The target is an aspartyl protease from an unclassified Candidatus Kentron bacterium; the chain shown may be one domain of it. Enzymes of this family use aspartate residues to cut other proteins.

Target sequence: MGMFKKSVTVSNLFHMDKRFQADFWVDTGALYSFIPEDFLEEIHVEPTGKRNLILADGRTDTRLFGACNFEIDGFEEAVPCPIIFAPKASLFLLGATALENFGVGVDPISRDLKPILAVMGGFLASSGKAN

The starting design is a minibinder that lays two helices, joined by a loop, across the target.

Starting design: NNDEGLTEEERKKRLLENLERGEEKLKETRKKILEREKELDKEYDEHIPKAEAEKLKKTRREGNKIVFETLDSMQKLIEKIKKDFEKQQ

In silico complex, binder last:
Amino acid sequence: MGMFKKSVTVSNLFHMDKRFQADFWVDTGALYSFIPEDFLEEIHVEPTGKRNLILADGRTDTRLFGACNFEIDGFEEAVPCPIIFAPKASLFLLGATALENFGVGVDPISRDLKPILAVMGGFLASSGKAN
Amino acid sequence: NNDEGLTEEERKKRLLENLERGEEKLKETRKKILEREKELDKEYDEHIPKAEAEKLKKTRREGNKIVFETLDSMQKLIEKIKKDFEKQQ
């Protein structure tokens, strides 16, 4: 399955005017979202903890964590999400914790994000709940 | 620049107002997260097999631990600033 991108506006939790927009690669194999540290510094996001991560190649690395508001194109609400401070020039990754905070999943046919109900059970999507 | 020409009492008032605004934002953010968790839990329980719903809820909770830690860290910072400011009275 080819990866796809979604436009995300990222803002400081406490200063919504401190924000940027970028295309994030949707990566359900990543638990957390990754944002290059220089973009986080520009919007005054401070790290609040450290965690050891197991990278895709099996190496372990210690990374700084924090939280931001996310606004994913196609979904109306700003939702607080955890993020990892990634090195400059790293990819922007949208990880599983952000998808769950939005209640969305990957639809591999359309290569887009859809409400989890539409992804998990197409027949049951007829319940038609409005948000 | 916004502090130029302010009396010390005006600077104190402005600082305290900003700290209180920050605390309210922390409270609003926590409330929003908890309400959203409740809404999504209900949606998942109604429409997704239980084992799968529990897995997805656990992922959300693990991520939100980090968000709550961030909010707690900011609350502690605000409390420290208030305490330090009071000592200099």

In its first helix, Leu26 packs on the target's Phe14, Ile33 on Pro80, and Leu40 on Gly103. In the connecting loop, Ile48 rests on the target's Ile116 and Met120. The second helix carries Leu56 and Arg60, both beside the target's Glu100, then Ile66 and Val67 against the target's strands, and Glu69, which forms a salt bridge with the target's Arg51. Near its far end, Met74 reaches Phe14.

Both the structures and the changes in binding described here come from a computer model that judges predicted interfaces; nothing was measured in a laboratory. Each candidate is built on the running best, and replaces it only if the complex is predicted to become more stable.

## Positions 44, 56 and 70

Problem: What happens with alanine in place of Tyr44 in the first helix, and histidine in place of Leu56 and valine in place of Thr70 in the second?

Solution: The candidate is predicted to leave the complex about as stable as before, so the starting design remains the running best. Tyr44 hydrogen-bonds to the target's Glu100 and packs on Ile116; Ala44 does neither. His56 keeps Leu56's packing on those two residues and adds a hydrogen bond to Glu100. Val70 still packs on Thr48 and Ala67 but loses the hydrogen bond to Thr48. Gains and losses may offset one another, though the separate effects cannot be told apart.

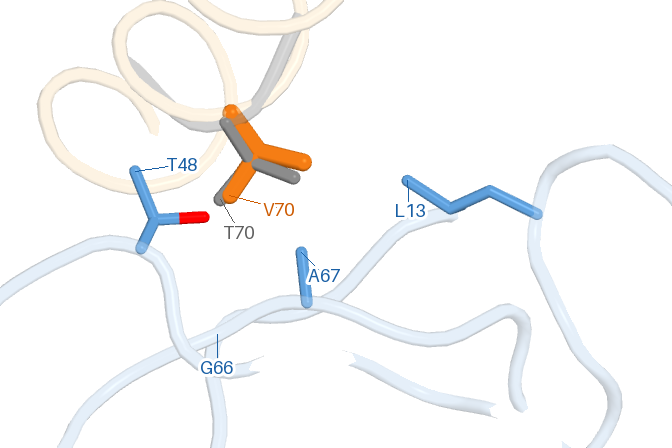
Close-up of valine (orange) in place of Thr70 (gray), with the target's Leu13, Thr48, Gly66 and Ala67 in blue. Throughout, dashed lines are the polar contacts of just the one model drawn; the text follows the consensus of the predictions, so the two can differ.

## Positions 40, 43 and 59

Problem: Can the interface take lysine in place of Leu40 and leucine in place of Glu43, both in the first helix, together with alanine in place of Thr59 in the second?

Solution: This candidate is predicted to destabilize the complex strongly, and it is set aside. Leu40 packs on the target's Gly103, Glu43 on Leu117, and Thr59 on Ala96, Thr97 and Glu100; all three replacements keep only slight contact. Lost packing is a likely cause, but the trial does not show which substitution matters most.

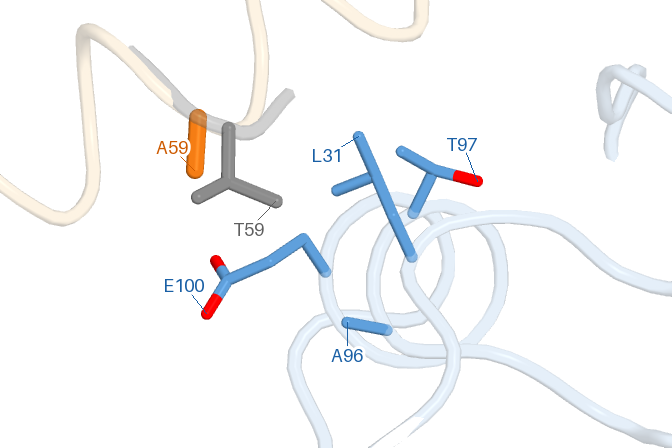
Close-up of alanine in place of Thr59, with the target's Leu31, Ala96, Thr97 and Glu100.

## Position 60, lysine

Problem: Arg60 lies in the second helix. Does lysine in place of Arg60, which keeps the positive charge, serve as well?

Solution: The complex is predicted to be strongly destabilized, so Arg60 stays. The arginine forms a salt bridge with the target's Glu100, hydrogen-bonds to that residue's backbone, and packs on Glu100 and Asn101. Lys60 makes only faint contact with either. Positive charge alone seems not to be enough here; arginine's larger, flatter charged group probably suits the site better.

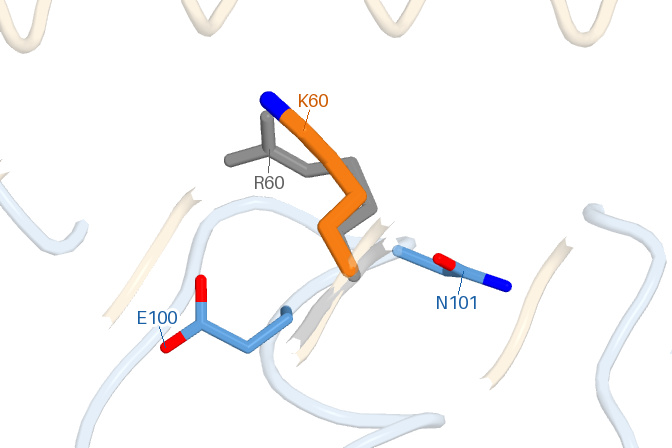
Close-up of lysine in place of Arg60, with the target's Glu100 and Asn101.

## Position 44, methionine

Problem: What does methionine in place of Tyr44, in the first helix, do when it is the only substitution?

Solution: It is predicted to destabilize the complex, and the starting design is kept. Tyr44 hydrogen-bonds to the target's Glu100 and packs on Ile116, whereas Met44 only grazes both. Methionine is nonpolar and has no hydroxyl group, which may explain the loss. The nearby Ile48 also gives up its packing on Ile116.

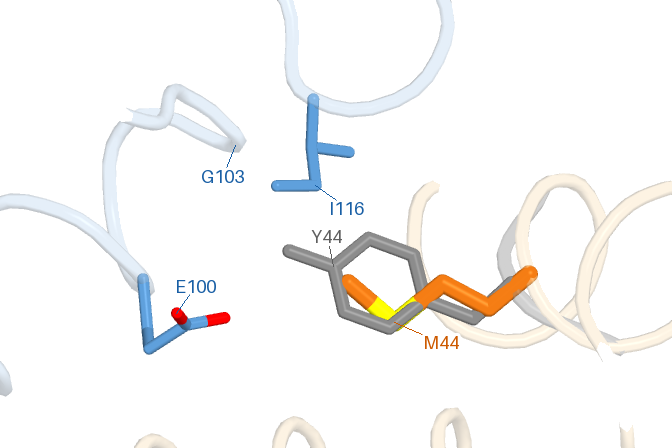
Close-up of methionine in place of Tyr44, with the target's Glu100, Gly103 and Ile116.

## Position 52

Problem: Glu52 sits early in the second helix. Does arginine in place of Glu52, a full reversal of charge, matter?

Solution: Stability is predicted to be essentially unchanged, so the candidate is not carried forward. Glu52 packs on the target's Met120, and Arg52 does the same. Met120 is uncharged, which may be why the sign of the charge counts for little.

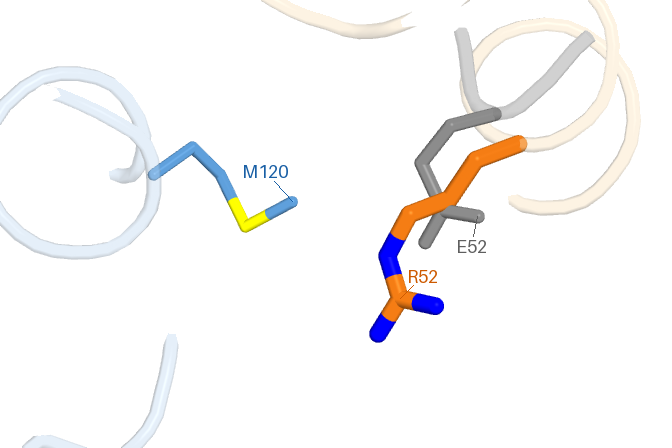
Close-up of arginine in place of Glu52, with the target's Met120.

## Position 44, histidine

Problem: Would histidine in place of Tyr44, another aromatic side chain able to hydrogen-bond, do the same job in the first helix?

Solution: This substitution is predicted to destabilize the complex, and Tyr44 stays. His44 still packs on the target's Ile116 but loses the hydrogen bond to Glu100. Elsewhere Arg60 no longer packs on Glu100 and Asn101, while Arg36 gains a hydrogen bond to the backbone of Phe102. An aromatic ring by itself does not appear to replace tyrosine.

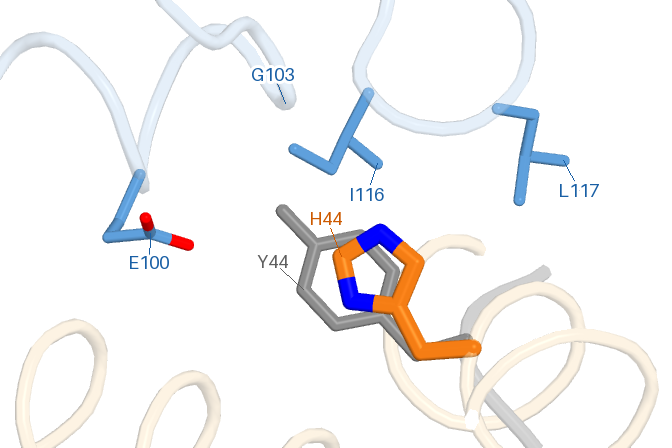
Close-up of histidine in place of Tyr44, with the target's Glu100, Gly103, Ile116 and Leu117.

## Position 56

Problem: What is the effect of histidine in place of Leu56, in the second helix, on its own?

Solution: It is predicted to stabilize the complex, and the candidate becomes the running best. Leu56 packs on the target's Glu100 and Ile116; His56 keeps both contacts and adds a hydrogen bond to Glu100. A polar side chain beside an acidic one is a plausible source of the gain. It comes even though Tyr44 loses its own hydrogen bond to Glu100 and Ile48 its packing on Ile116.

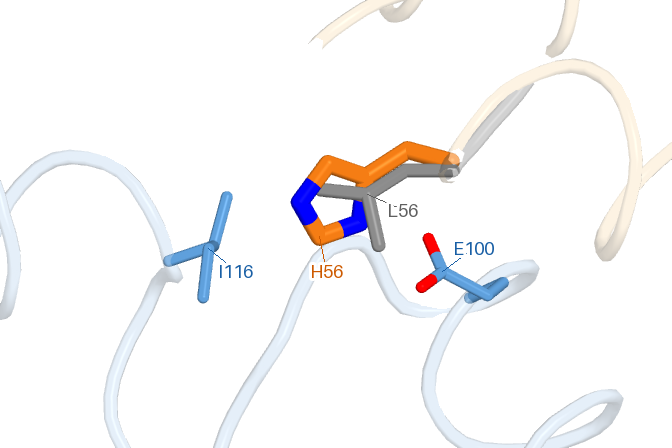
Close-up of histidine in place of Leu56, with the target's Glu100 and Ile116.

## Position 36

Problem: With His56 now in place, what follows from asparagine in place of Arg36, in the first helix?

Solution: The complex is predicted to be about as stable as the running best, which is retained. Arg36 forms a salt bridge with the target's Glu77, packs on Val79, and hydrogen-bonds to the backbone of Asn101. Asn36 keeps only the last of these. The lost contacts therefore seem to contribute little in the model.

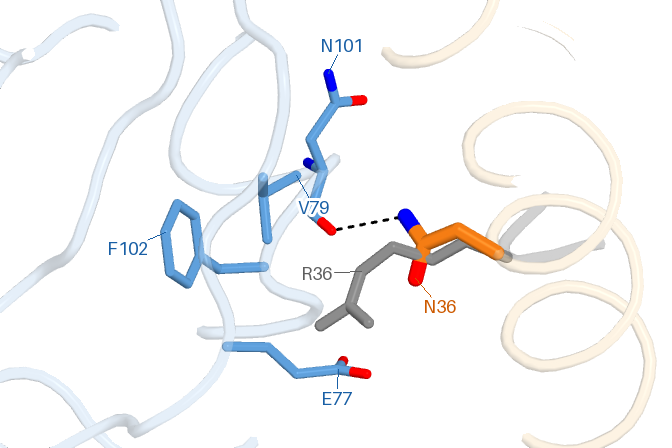
Close-up of asparagine in place of Arg36, with the target's Glu77, Val79, Asn101 and Phe102.

## Positions 59, 74 and 77

Problem: How does the second helix fare with isoleucine in place of Thr59, glutamine in place of Met74 and lysine in place of Leu77?

Solution: The candidate is predicted to stabilize the complex and becomes the new running best. Ile59 packs on the target's Ala96, Thr97 and Glu100, just as Thr59 does, and Gln74 stays against Phe14 as Met74 does. Leu77 has no steady contact, but Lys77 forms a salt bridge with Glu46. That pairing of opposite charges may help, as may isoleucine's larger nonpolar surface; the trial does not separate them.

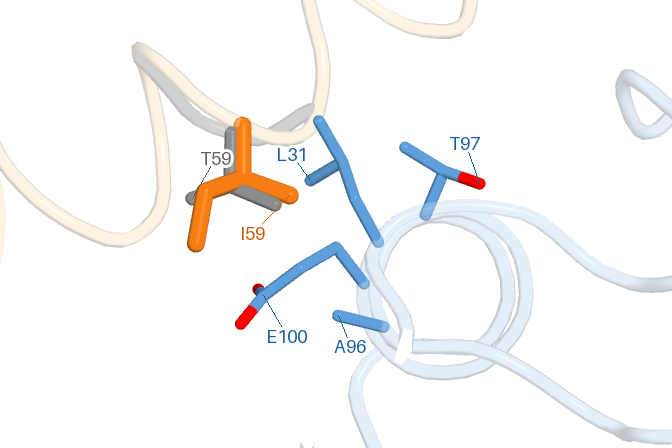
Close-up of isoleucine in place of Thr59, with the target's Leu31, Ala96, Thr97 and Glu100.

## Positions 64, 66 and 70

Problem: Can the second helix accept lysine in place of Asn64, glutamine in place of Ile66 and phenylalanine in place of Thr70?

Solution: Together they are predicted to destabilize the complex, so none is kept. Asn64's hydrogen bond to the target's Asn101 disappears. Gln66 still packs on Tyr32, Phe65 and Pro82 but leaves Arg51 and Gly66. Phe70 packs more widely, adding Leu13 and Gly66, yet loses the hydrogen bond to Thr48. The added packing evidently does not make up for the rest, though no single substitution can be blamed.

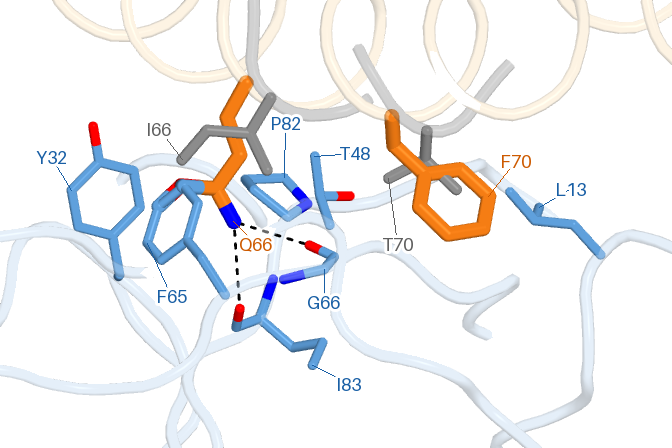
Close-up of phenylalanine in place of Thr70 and glutamine in place of Ile66, with the target's Leu13, Tyr32, Thr48, Phe65, Gly66, Pro82 and Ile83.

## Positions 25, 66 and 73

Problem: What do arginine in place of Lys25 in the first helix, and methionine in place of Ile66 and lysine in place of Ser73 in the second, do together?

Solution: Stability is predicted to stay about the same, and the running best stands. Neither Lys25 nor Arg25 has a steady contact. Met66 keeps most of Ile66's packing, on the target's Tyr32, Arg51, Phe65 and Pro82, losing only Gly66. Lys73 still packs on Thr48 and adds a hydrogen bond to the backbone of Pro47, with no visible benefit to the whole.

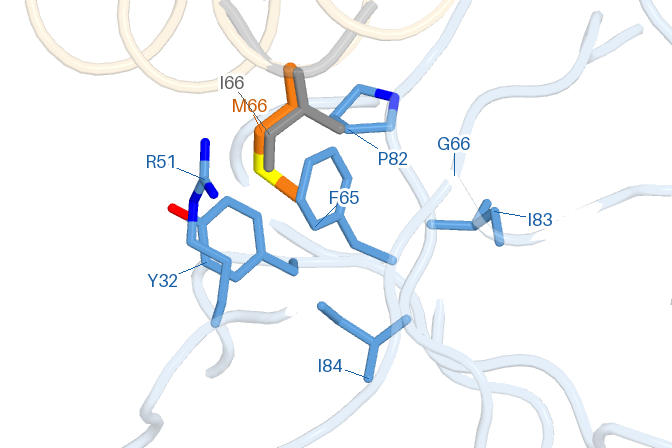
Close-up of methionine in place of Ile66, with the target's Tyr32, Arg51, Phe65, Gly66, Pro82, Ile83 and Ile84.

## Positions 43, 62 and 73

Problem: Do aspartate in place of Glu43 in the first helix, and glutamine in place of Glu62 and glycine in place of Ser73 in the second, alter the balance?

Solution: Hardly: the complex is predicted to be neither stabilized nor destabilized to a meaningful degree, and the running best is unchanged. The shorter Asp43 nearly loses the target's Leu117, and Gly73 gives up Ser73's packing on Thr48. Gln62 keeps Glu62's hydrogen bond to Tyr32, which suggests that this contact does not need a negative charge.

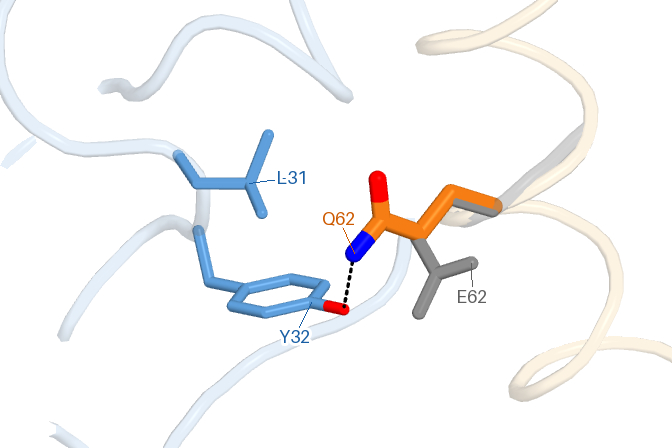
Close-up of glutamine in place of Glu62, with the target's Leu31 and Tyr32.

## Positions 16, 38 and 48

Problem: What comes of lysine in place of Leu16 and alanine in place of Lys38 in the first helix, with methionine in place of Ile48 in the loop?

Solution: The predicted stability is much the same, so the substitutions are not carried forward. Positions 16 and 38 have no steady contact with the target before or after. Met48 packs on the target's Met120 as Ile48 does, one nonpolar side chain standing in for another.

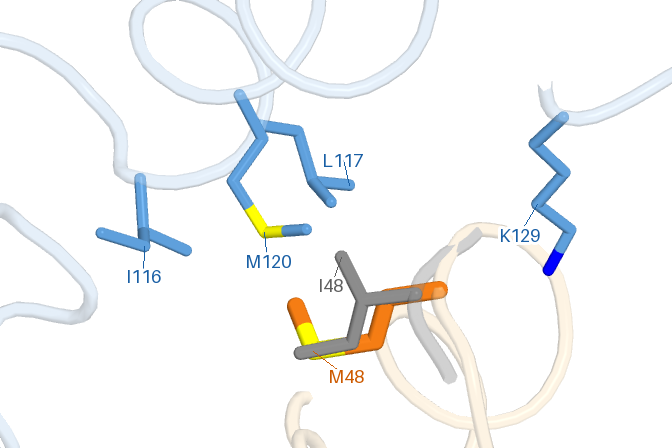
Close-up of methionine in place of Ile48, with the target's Ile116, Leu117, Met120 and Lys129.

## Position 60, valine

Problem: Could a nonpolar side chain work at this place in the second helix, with valine in place of Arg60?

Solution: The candidate is predicted to destabilize the complex, and Arg60 remains. Val60 still packs on the target's Glu100 but loses the salt bridge and hydrogen bond there, along with the packing on Asn101. An uncharged side chain cannot pair with Glu100's negative charge, a likely reason for the result. New hydrogen bonds from Tyr44 to Glu100 and from Arg36 to the backbone of Phe102 do not compensate.

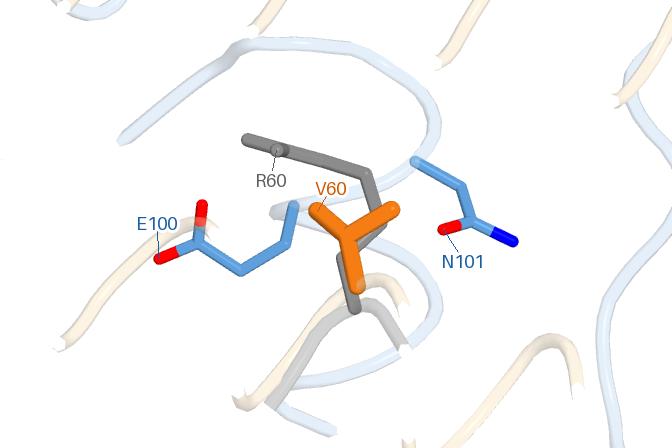
Close-up of valine in place of Arg60, with the target's Glu100 and Asn101.

## Position 66, methionine

Problem: What does methionine in place of Ile66, in the second helix, do without companions?

Solution: It is predicted to leave stability about where it was, and Ile66 is kept. Met66 holds the packing on the target's Tyr32, Arg51, Phe65 and Pro82, giving up only Gly66. Both side chains are nonpolar and of similar bulk, which may be why they are interchangeable here.

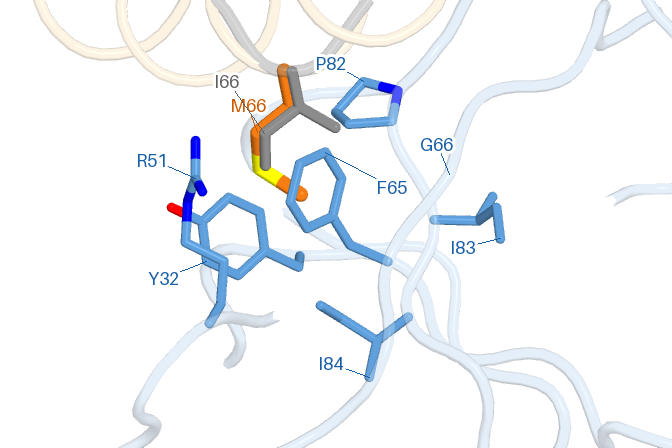
Close-up of methionine in place of Ile66, with the target's Tyr32, Arg51, Phe65, Gly66, Pro82, Ile83 and Ile84.

## Position 25

Problem: Does arginine in place of Lys25, a like-for-like charge in the first helix, have any effect alone?

Solution: None of note is predicted; the complex is about as stable as the running best, which stays. Neither side chain holds a steady contact with the target, and the positive charge is the same.

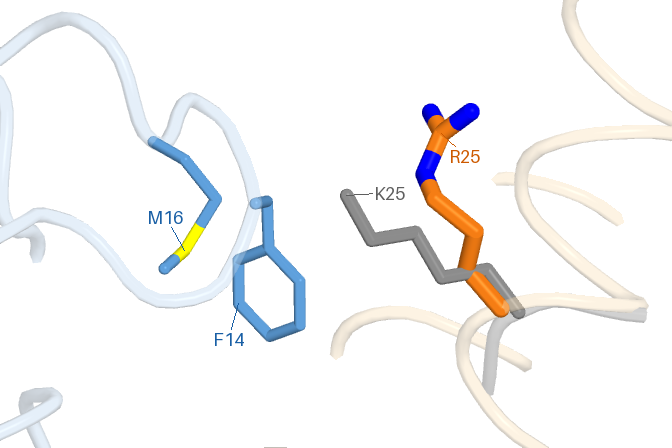
Close-up of arginine in place of Lys25, with the target's Phe14 and Met16.

## Positions 33, 56 and 66

Problem: How does the running best respond to asparagine in place of Ile33 in the first helix, and glutamate in place of His56 and leucine in place of Ile66 in the second?

Solution: The trio is predicted to destabilize the complex and is dropped. Asn33 nearly loses Ile33's packing on the target's Pro80. Glu56 loses His56's hydrogen bond to Glu100 and puts a like charge close to it, so repulsion is a reasonable suspect. Leu66 keeps most of Ile66's packing. The three effects remain entangled.

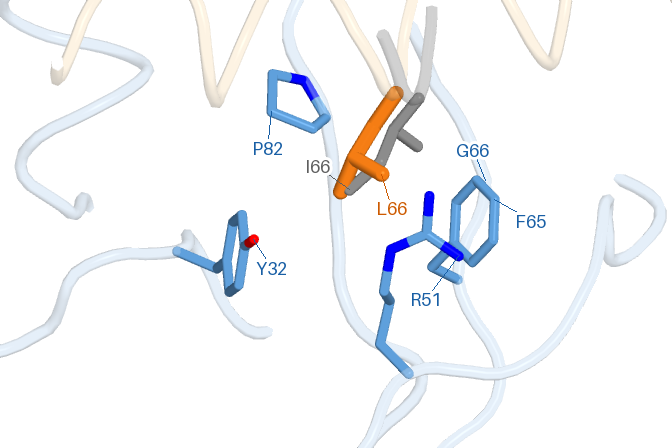
Close-up of leucine in place of Ile66, with the target's Tyr32, Arg51, Phe65, Gly66 and Pro82.

## Position 48

Problem: What does methionine in place of Ile48, in the loop, do by itself?

Solution: The complex is predicted to keep about the same stability, and Ile48 remains. Ile48 packs on the target's Met120, while Met48 has only a weak contact with Leu117. Arg36 gains a hydrogen bond to the backbone of Phe102. The loop contact appears to carry little weight.

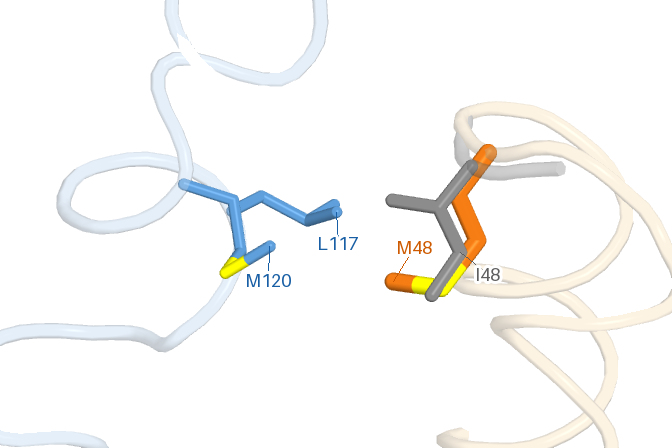
Close-up of methionine in place of Ile48, with the target's Leu117 and Met120.

## The overall best

The best design overall carries His56, Ile59, Gln74 and Lys77, and its complex is predicted to be more stable than that of the starting design.

Final design: NNDEGLTEEERKKRLLENLERGEEKLKETRKKILEREKELDKEYDEHIPKAEAEKHKKIRREGNKIVFETLDSQQKKIEKIKKDFEKQQ

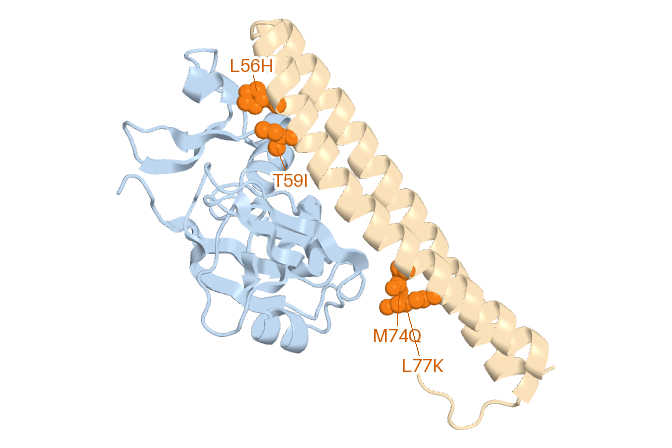
The whole final complex, with the target in pale blue, the binder in pale orange, and the side chains that differ from the start as orange spheres.

## What this target wants from a binder

The predictions favor a second helix built around the target's Glu100. Position 60 wants arginine: lysine and valine each fail there alone. Position 56 favors histidine over leucine, and a negative charge beside Glu100 is best avoided, though glutamate was tried only in company. In the first helix, tyrosine at position 44 beats methionine and histidine, at least in the starting design; alanine was tried only within a neutral group.

Position 66 calls for a nonpolar side chain. Isoleucine and methionine serve equally well, while glutamine appeared only in a destabilizing group. Position 59 probably favors isoleucine, and a lysine at 77 can reach Glu46, but those two arrived together. Threonine at 70 is a sensible default, since extra bulk there came with a loss in a mixed group.

Positions 25, 36, 48 and 52 tolerate the single changes tried, so they offer freedom for other design needs. A contact that looks good in the model is not always one that matters.